Target, an ArsR-type helix-turn-helix domain protein from bacteria: MNLTMQNAHDMLFRTLADPTRRALFERLCADGELTVAALTAHAGVSQPAVSKHLGVLKQAGLVSDRHEGRQTHYSAQPQALAPLIDWTSQMAGFWQNRFDALEDLLKRMDQ

Starting design, a 64-residue minibinder: SKKEELLKAAFEEFIPAIKALSELLEKIKNGDSDPELIKEVFEEIKPILDESDLLDEIREKLKS

The predicted pose of the binder on its target:
């Protein structure tokens, strides 16, 4: 039952491809727990858009929420980035193998 | 050959970024809470994301 582990990298990259979501996550890492209203003040997008971005970050495990009355507070979960370590190892091996294979092919063509 | 030199240059451009990213992620895994590490991680991720048309298309579909 390890299929979800392979998809974790893809979800993290898709989630972090959006510059607004990266900025929101950085803000939470730097400033700690913040409300949606506080995050919206400097986000450059509407509060409904900020709320949607935070939901996507939450689905990826990068933030957690806490409800207090009608307000929702968000905190960063930087440890959720740890699965990317395995991805970097896989990419280094993948690229090295592709380079070695191409280099070997080019040597045979010179003969 | 020029073809071999171009491929080597492309490979050597991406490997340092991947290695730098791995080092930053190991610090985060080990409990380093410095928010500048997160900023550095995102700076290393950006070139990887910009190099993929597929990821751009997926990003647009997940934007909401």

The site is helical and largely hydrophobic. The binder's first helix lies along the target from Pro78 to Leu106, passing Ile85, Thr88, Trp95 and Phe99. Its second helix covers the target's Trp87 and a patch running from Phe13 to Ala30. All structures and binding outcomes here come from computation, not measurement.

Each trial is compared with the reference, the best design so far. Mutations are always in the binder.

## Trial 1: Lys8 and Ile58

Lys8 rests on the target's Phe99, while Ile58 has no lasting target contact. Does K8F with I58Y make a stronger binder than the reference?

No, it is predicted to be weaker, and its placement on the target becomes uncertain. Either new ring might be hard to accommodate, but the trial cannot separate them.

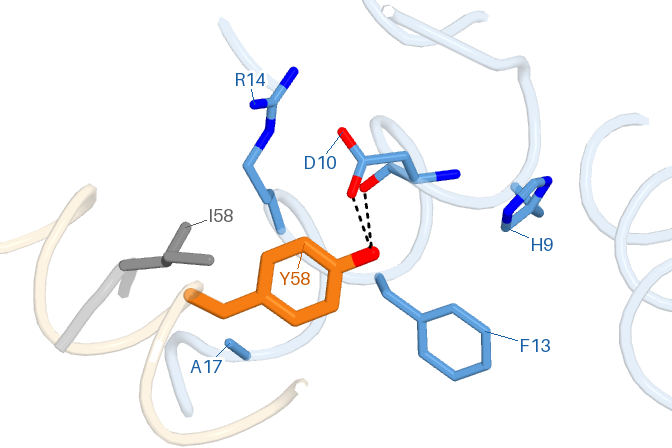
I58Y near the target's Asp10, Phe13 and Arg14, with the old side chain gray, the new one orange and target residues blue. These views use one predicted model apiece and draw its polar contacts as dashes; the description keeps to bonds found in a majority of the models.

## Trial 2: Ile38

Ile38 sits against the target's Phe25, Glu26 and Cys29. Should I38L be avoided?

Yes, predicted binding drops sharply, and no reliable binding mode emerges. Leucine is just as large and hydrophobic but branches farther from the backbone, so shape probably matters here.

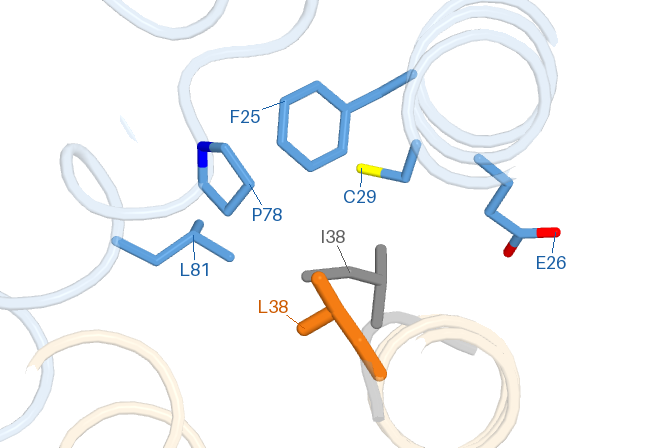
I38L laid onto the reference pose, by the target's Phe25, Glu26 and Cys29.

## Trial 3: Phe11 and Phe42

Phe11 touches the target's Trp95, Gln96 and Phe99, and Phe42 meets its Leu16, Arg22, Phe25 and Glu26. True or false: F11Y with F42W would cost the binder some binding.

True, much of the predicted binding is lost, and the variant cannot be placed with confidence. Both side chains grow, so crowding at either position is possible.

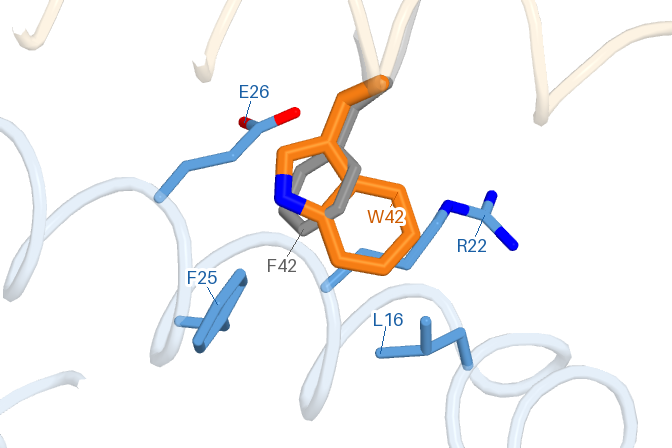
F42W among the target's Leu16, Arg22, Phe25 and Glu26.

## Trial 4: Phe42

How does F42R, replacing the ring that lies among the target's Leu16, Arg22, Phe25 and Glu26, alter recognition?

Predicted recognition worsens greatly, leaving no dependable pose. The target's Glu26 might seem a good partner, but arginine also brings positive charge toward its Arg22 and probably covers the hydrophobic surface poorly.

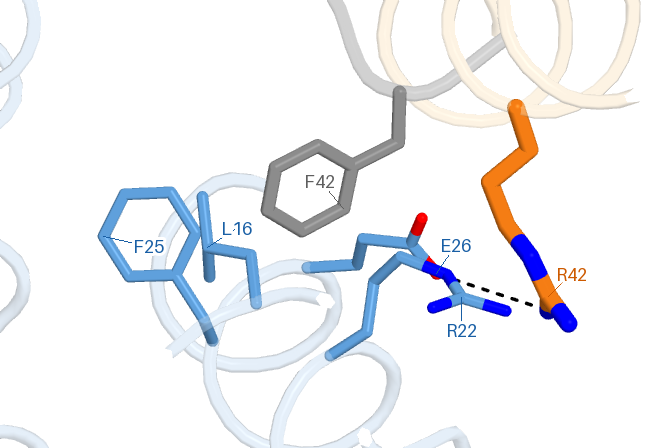
F42R with the target's Leu16, Arg22, Phe25 and Glu26.

## Trial 5: Ser64

Ser64, at the binder's tail, makes no steady contact with the target. Is the S64E variant a stronger binder?

No, the two are predicted to be about equivalent. Glutamate finds no partner either, and its charge presumably stays in solvent.

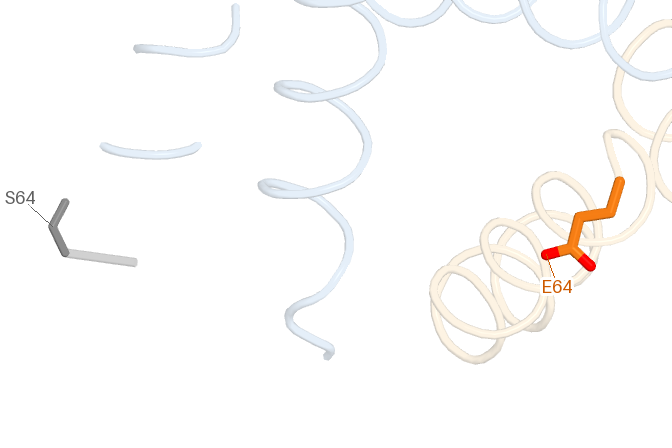
S64E, with the old binder laid onto the new pose and no target residue close enough to draw.

## Trial 6: Phe11

Should F11Y on its own be avoided, given that Phe11 touches the target's Trp95, Gln96 and Phe99?

Not necessarily; it is predicted to be neutral. Tyrosine keeps only the contact with the target's Trp95, which may be enough. This points to F42W as the likely problem in trial 3, though that mutation is not tested alone.

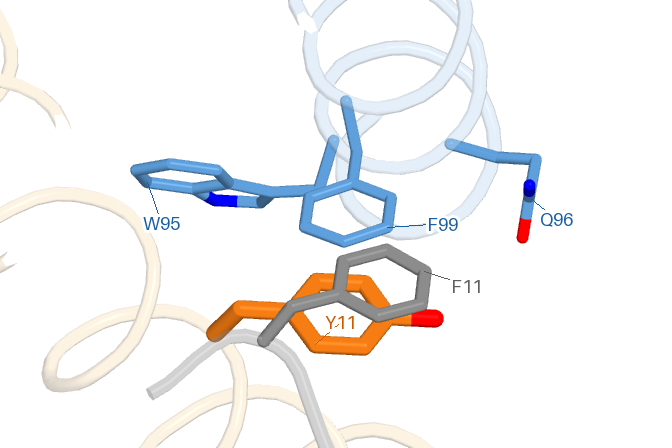
F11Y beside the target's Trp95, Gln96 and Phe99.

## Trial 7: Leu21

Leu21 leans on the target's Thr88. True or false: L21H would weaken binding.

True, the predicted loss is large, and the pose becomes uncertain. A polar ring probably suits this tight meeting of helices less well than leucine, and could also disturb the binder's own core.

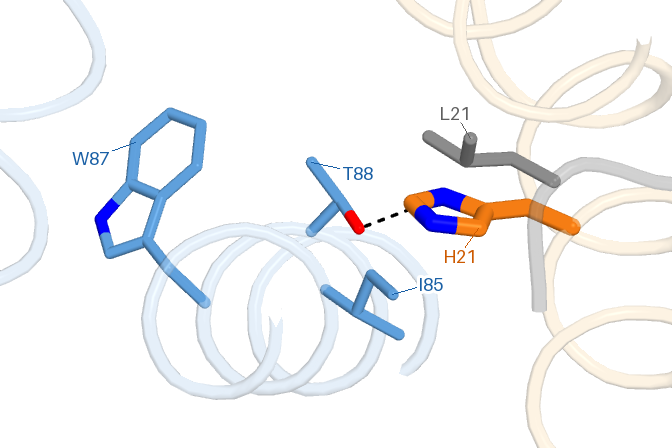
L21H near the target's Ile85, Trp87 and Thr88.

## Trial 8: Phe11

How does F11M, which removes the ring lying against the target's Trp95, Gln96 and Phe99, alter recognition?

Predicted recognition is essentially unchanged. Methionine reaches the target's Trp95, Arg98 and Phe99, while the binder's Ser22 loses its packing against Thr88. An aromatic ring seems dispensable at position 11.

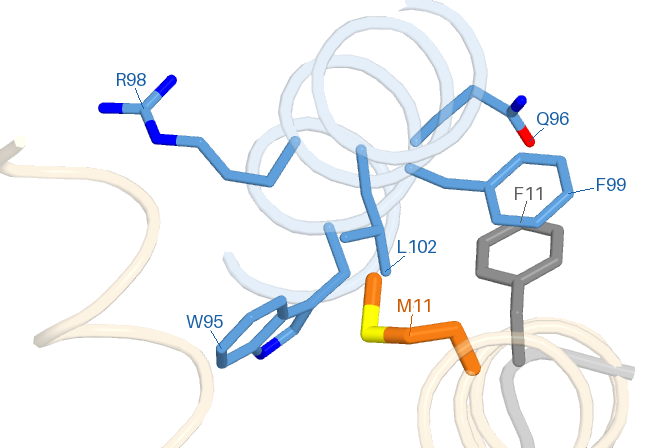
F11M with the target's Trp95, Gln96, Arg98 and Phe99.

## Trial 9: Arg59

Arg59 only grazes the target's Arg14. Is the R59Y variant a stronger binder?

Yes, it is predicted to be far stronger, and it becomes the reference. The pose shifts, and tyrosine settles against the target's Trp95 and Arg98. The binder's Ile15, Ile38 and Phe42 gain the target's Ala92, Pro78 and Leu81 respectively, while its Leu49 leaves Ala17. A neutral ring probably suits tryptophan and arginine neighbours well, and removing a positive charge may relieve repulsion.

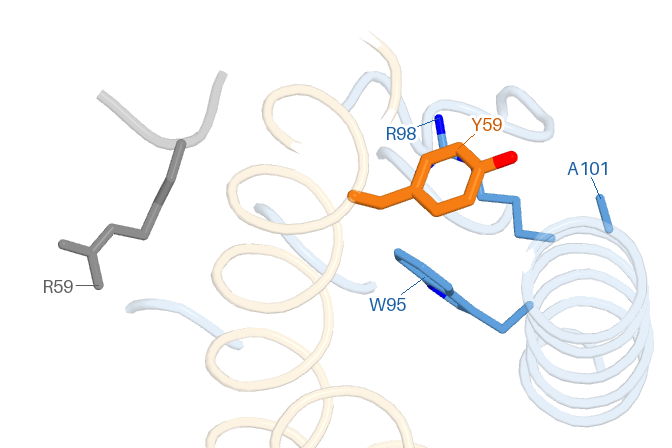
R59Y by the target's Trp95, Arg98 and Ala101, with the old binder laid onto the new pose.

## Trial 10: Phe14

In the new reference, Phe14 lies against the target's Met91 and Trp95. Should F14H be avoided?

Yes, predicted binding falls steeply. Histidine holds no steady contact. The binder's Ile15, Ile38 and Phe42 lose their recent gains, with Ile15 returning to the target's Trp95. The smaller, more polar ring is probably a poor match for this greasy surface.

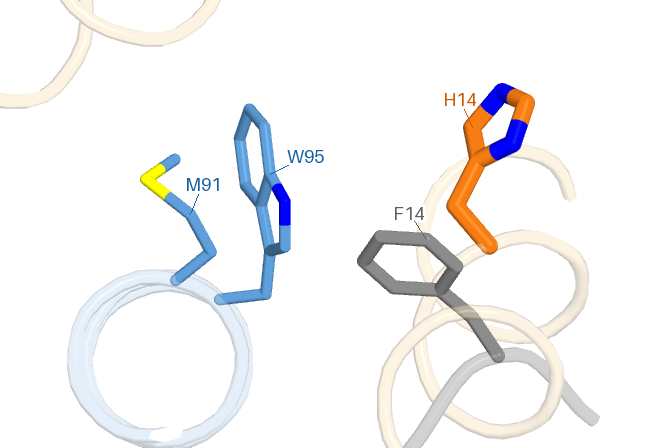
F14H next to the target's Met91 and Trp95.

## Trial 11: Ile15 and Leu25

Ile15 touches the target's Ala92, and Leu25 its Leu84 and Ile85. True or false: I15V with L25V would cost some binding.

True, predicted binding suffers heavily, with no trustworthy pose. Each valine is a carbon short and favors helix less, so either could leave a gap or loosen the first helix.

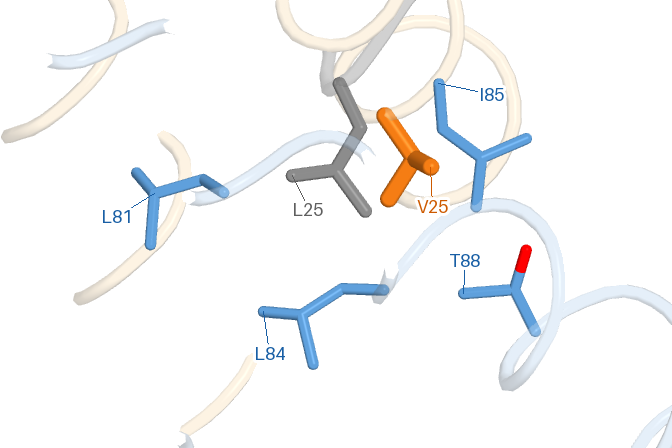
L25V laid onto the reference pose, near the target's Leu81, Leu84 and Ile85.

## Trial 12: Pro35

Pro35, early in the second helix, contacts the target's Cys29 and Ala30. How does P35G alter recognition?

Predicted recognition stays about the same. Glycine merely brushes the target's Glu26, Cys29 and Ala30. The binder's Ser33 picks up the target's Pro78, Ile38 trades Pro78 for Glu26, and Phe42 loses Leu81. This edge of the interface seems able to rearrange at little cost.

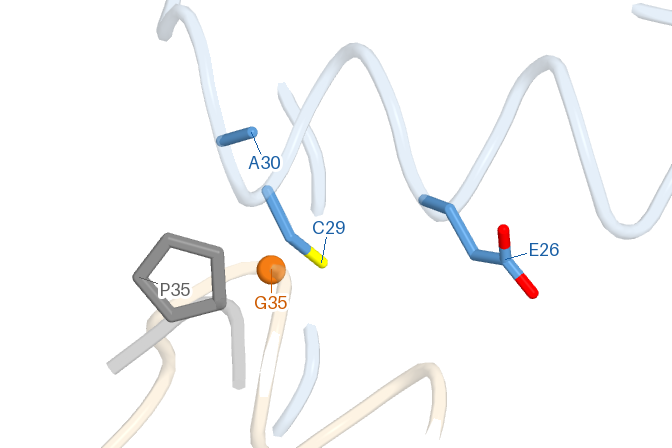
P35G by the target's Glu26, Cys29 and Ala30.

## Trial 13: Lys29 and Tyr59

Lys29 lies along the target's Ala82 and Ile85, and Tyr59 against its Trp95 and Arg98. Does K29R with Y59S bind more strongly?

No, it is predicted to be far weaker. Arg29 keeps only the target's Ile85, and Ser59 has no steady partner. The binder's Ile38 and Phe42 lose the target's Pro78 and Leu81, and Leu49 swaps Trp87 for Ala17. Trial 9 makes the missing tyrosine the likelier cause, although K29R may contribute.

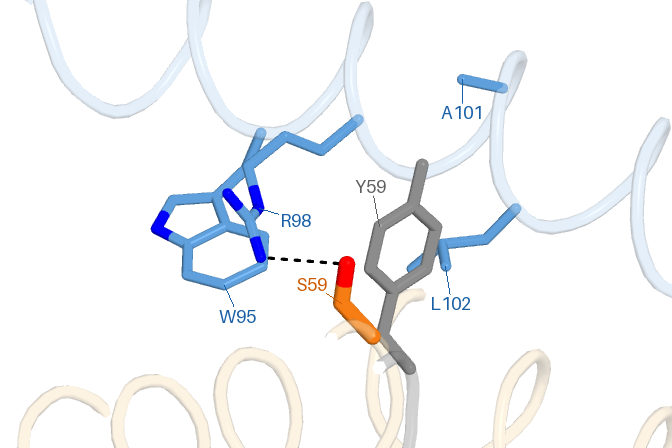
Y59S near the target's Trp95, Arg98 and Leu102.

## Trial 14: Ala10

Ala10 has no regular contact with the target. Should A10Q be avoided?

Yes, predicted binding drops. Glutamine makes no steady contact either, yet the pose shifts. The binder's Phe11 takes over the target's Leu102 from Leu7 and leaves Gln96, Ile15 loses Ala92, and Leu25 and Leu49 gain Leu81 and Ala17. These exchanges do not clearly explain the loss.

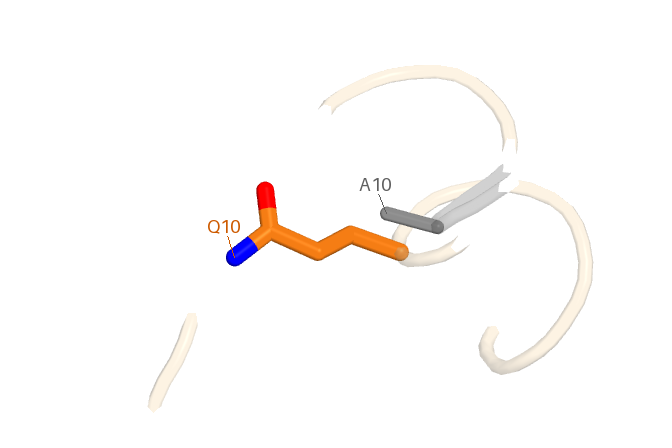
A10Q, with the old binder laid onto the new pose and no target residue within drawing range.

## Trial 15: Glu5 and Leu49

Glu5 has no steady target partner, while Leu49 touches the target's Phe13 and Trp87. True or false: E5R with L49Q would cost some binding.

False; predicted binding improves, and both mutations join the reference. Arg5 lies against the target's Leu106 and forms a salt bridge with Asp110, while Gln49 keeps only Trp87. The binder's Glu4 gains the target's Leu102, and Lys8 gains Glu103 and Leu106, though Phe11, Ile15 and Ile38 lose Gln96, Ala92 and Pro78. Reversing a charge near acidic residues is a plausible explanation, but neither mutation is tested alone.

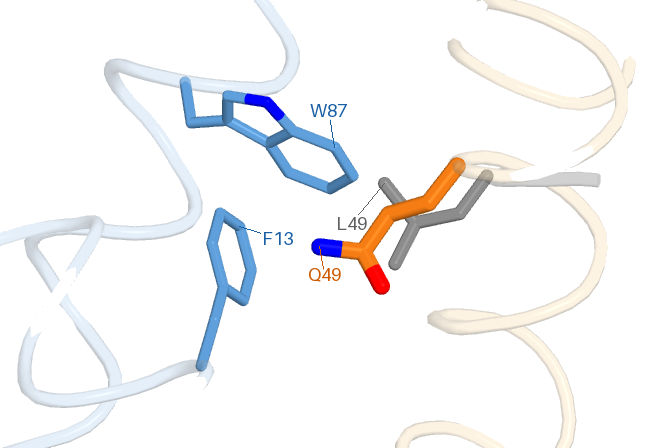
L49Q beside the target's Phe13 and Trp87.

## Trial 16: Phe11

Phe11 now contacts the target's Trp95, Arg98 and Phe99. How does F11I alter recognition?

Predicted recognition improves, and this variant becomes the reference. Isoleucine keeps the target's Trp95 and Phe99 and releases Arg98, so new contacts do not explain the gain. Its compact, branched shape may fit better between the rings, though tyrosine and methionine were tried in an earlier design and are not directly comparable.

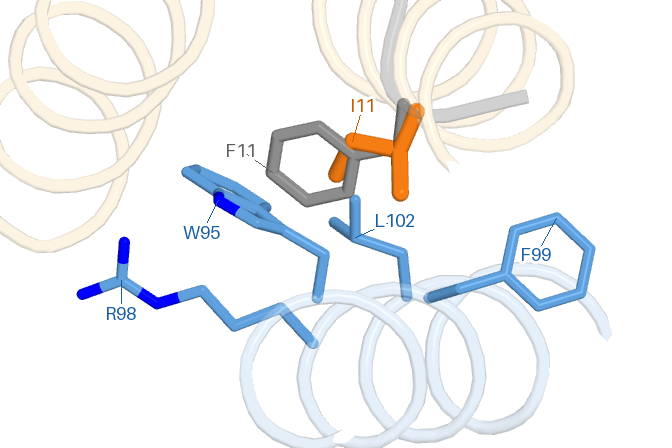
F11I with the target's Trp95, Arg98 and Phe99.

## Trial 17: Lys39

Lys39 rests against the target's Glu26. Is the K39M variant a stronger binder?

No, it is predicted to be weaker. Methionine touches the target's Arg22 instead. The binder's Phe42 loses the target's Glu26, Glu4 loses Leu106, and Ile28 moves from Pro78 to Leu81, while Lys19 and Lys29 gain Ala92 and Gln79. Positive charge near the glutamate probably helps, even without a defined salt bridge.

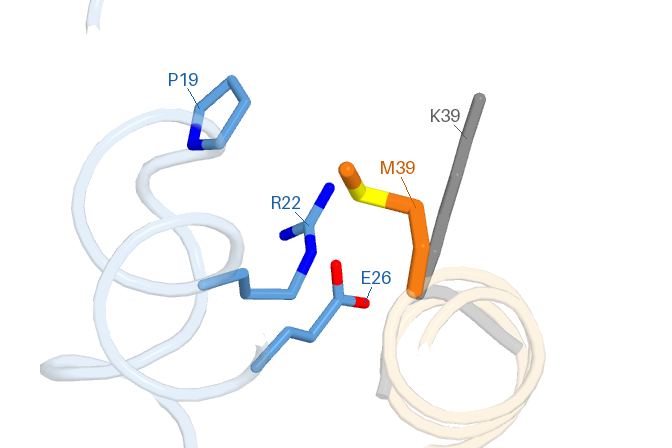
K39M near the target's Pro19, Arg22 and Glu26, with the old binder laid onto the new pose.

## Trial 18: Leu25 and Lys39

Leu25 sits on the target's Leu84 and Ile85, and Lys39 on its Glu26. Should L25I with K39L be avoided?

Yes, predicted binding drops sharply, and the complex cannot be modelled with confidence. Position 39 again loses its charge, and position 25 again branches next to the backbone, as with valine. Either or both could be responsible.

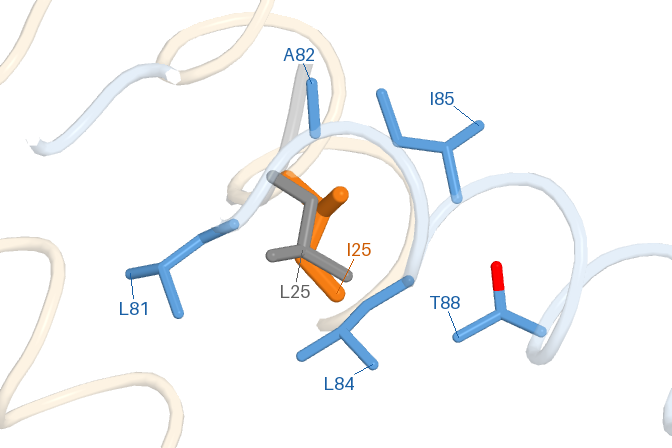
L25I laid onto the reference pose, by the target's Leu81, Leu84 and Ile85.

## What the target wants

The best design overall comes from trial 16 and carries E5R, F11I, L49Q and R59Y. It is predicted to bind far better than the start, with a confidently modelled interface.

Final sequence: SKKERLLKAAIEEFIPAIKALSELLEKIKNGDSDPELIKEVFEEIKPIQDESDLLDEIYEKLKS

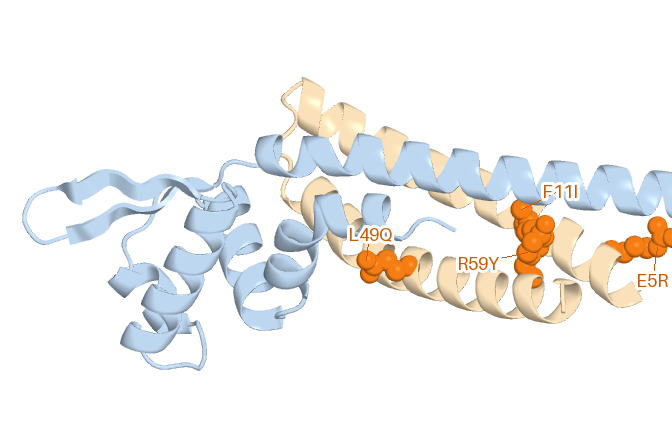
The final complex, with the target pale blue, the binder pale orange and the side chains that differ from the start as orange spheres.

The predictions favor surrounding the target's Trp95 with hydrophobic side chains. On the binder's first helix, that means phenylalanine at 14 and isoleucine at 11, although position 11 also tolerates other residues. On the second, tyrosine at 59 brings the largest gain. In the final model it lies against the target's Arg98 and Leu102, while the binder's Ser52, Leu55 and Asp56 meet Trp95, and Asp56 and Glu60 form salt bridges with Arg98.

Farther along, the predictions favor keeping the binder's Leu21 against the target's Thr88, Ile38 against Phe25 and Cys29, and Phe42 between Leu16 and Phe25. The binder's Ile15 and Leu25 also look worth keeping, though they are changed only in pairs. At the rim, positive charge appears to suit the target's acids: the binder's Lys39 by Glu26 and, less certainly, Arg5 by Asp110. Binder positions 35 and 64 accept the changes tried.

The predictions argue against histidine at binder positions 14 and 21, arginine and probably tryptophan at 42, and hydrophobic replacements for Lys39. They also warn that a mutation can look harmless and still be costly, whether it swaps isomers, as I38L does, or lies outside the direct contacts, as A10Q does.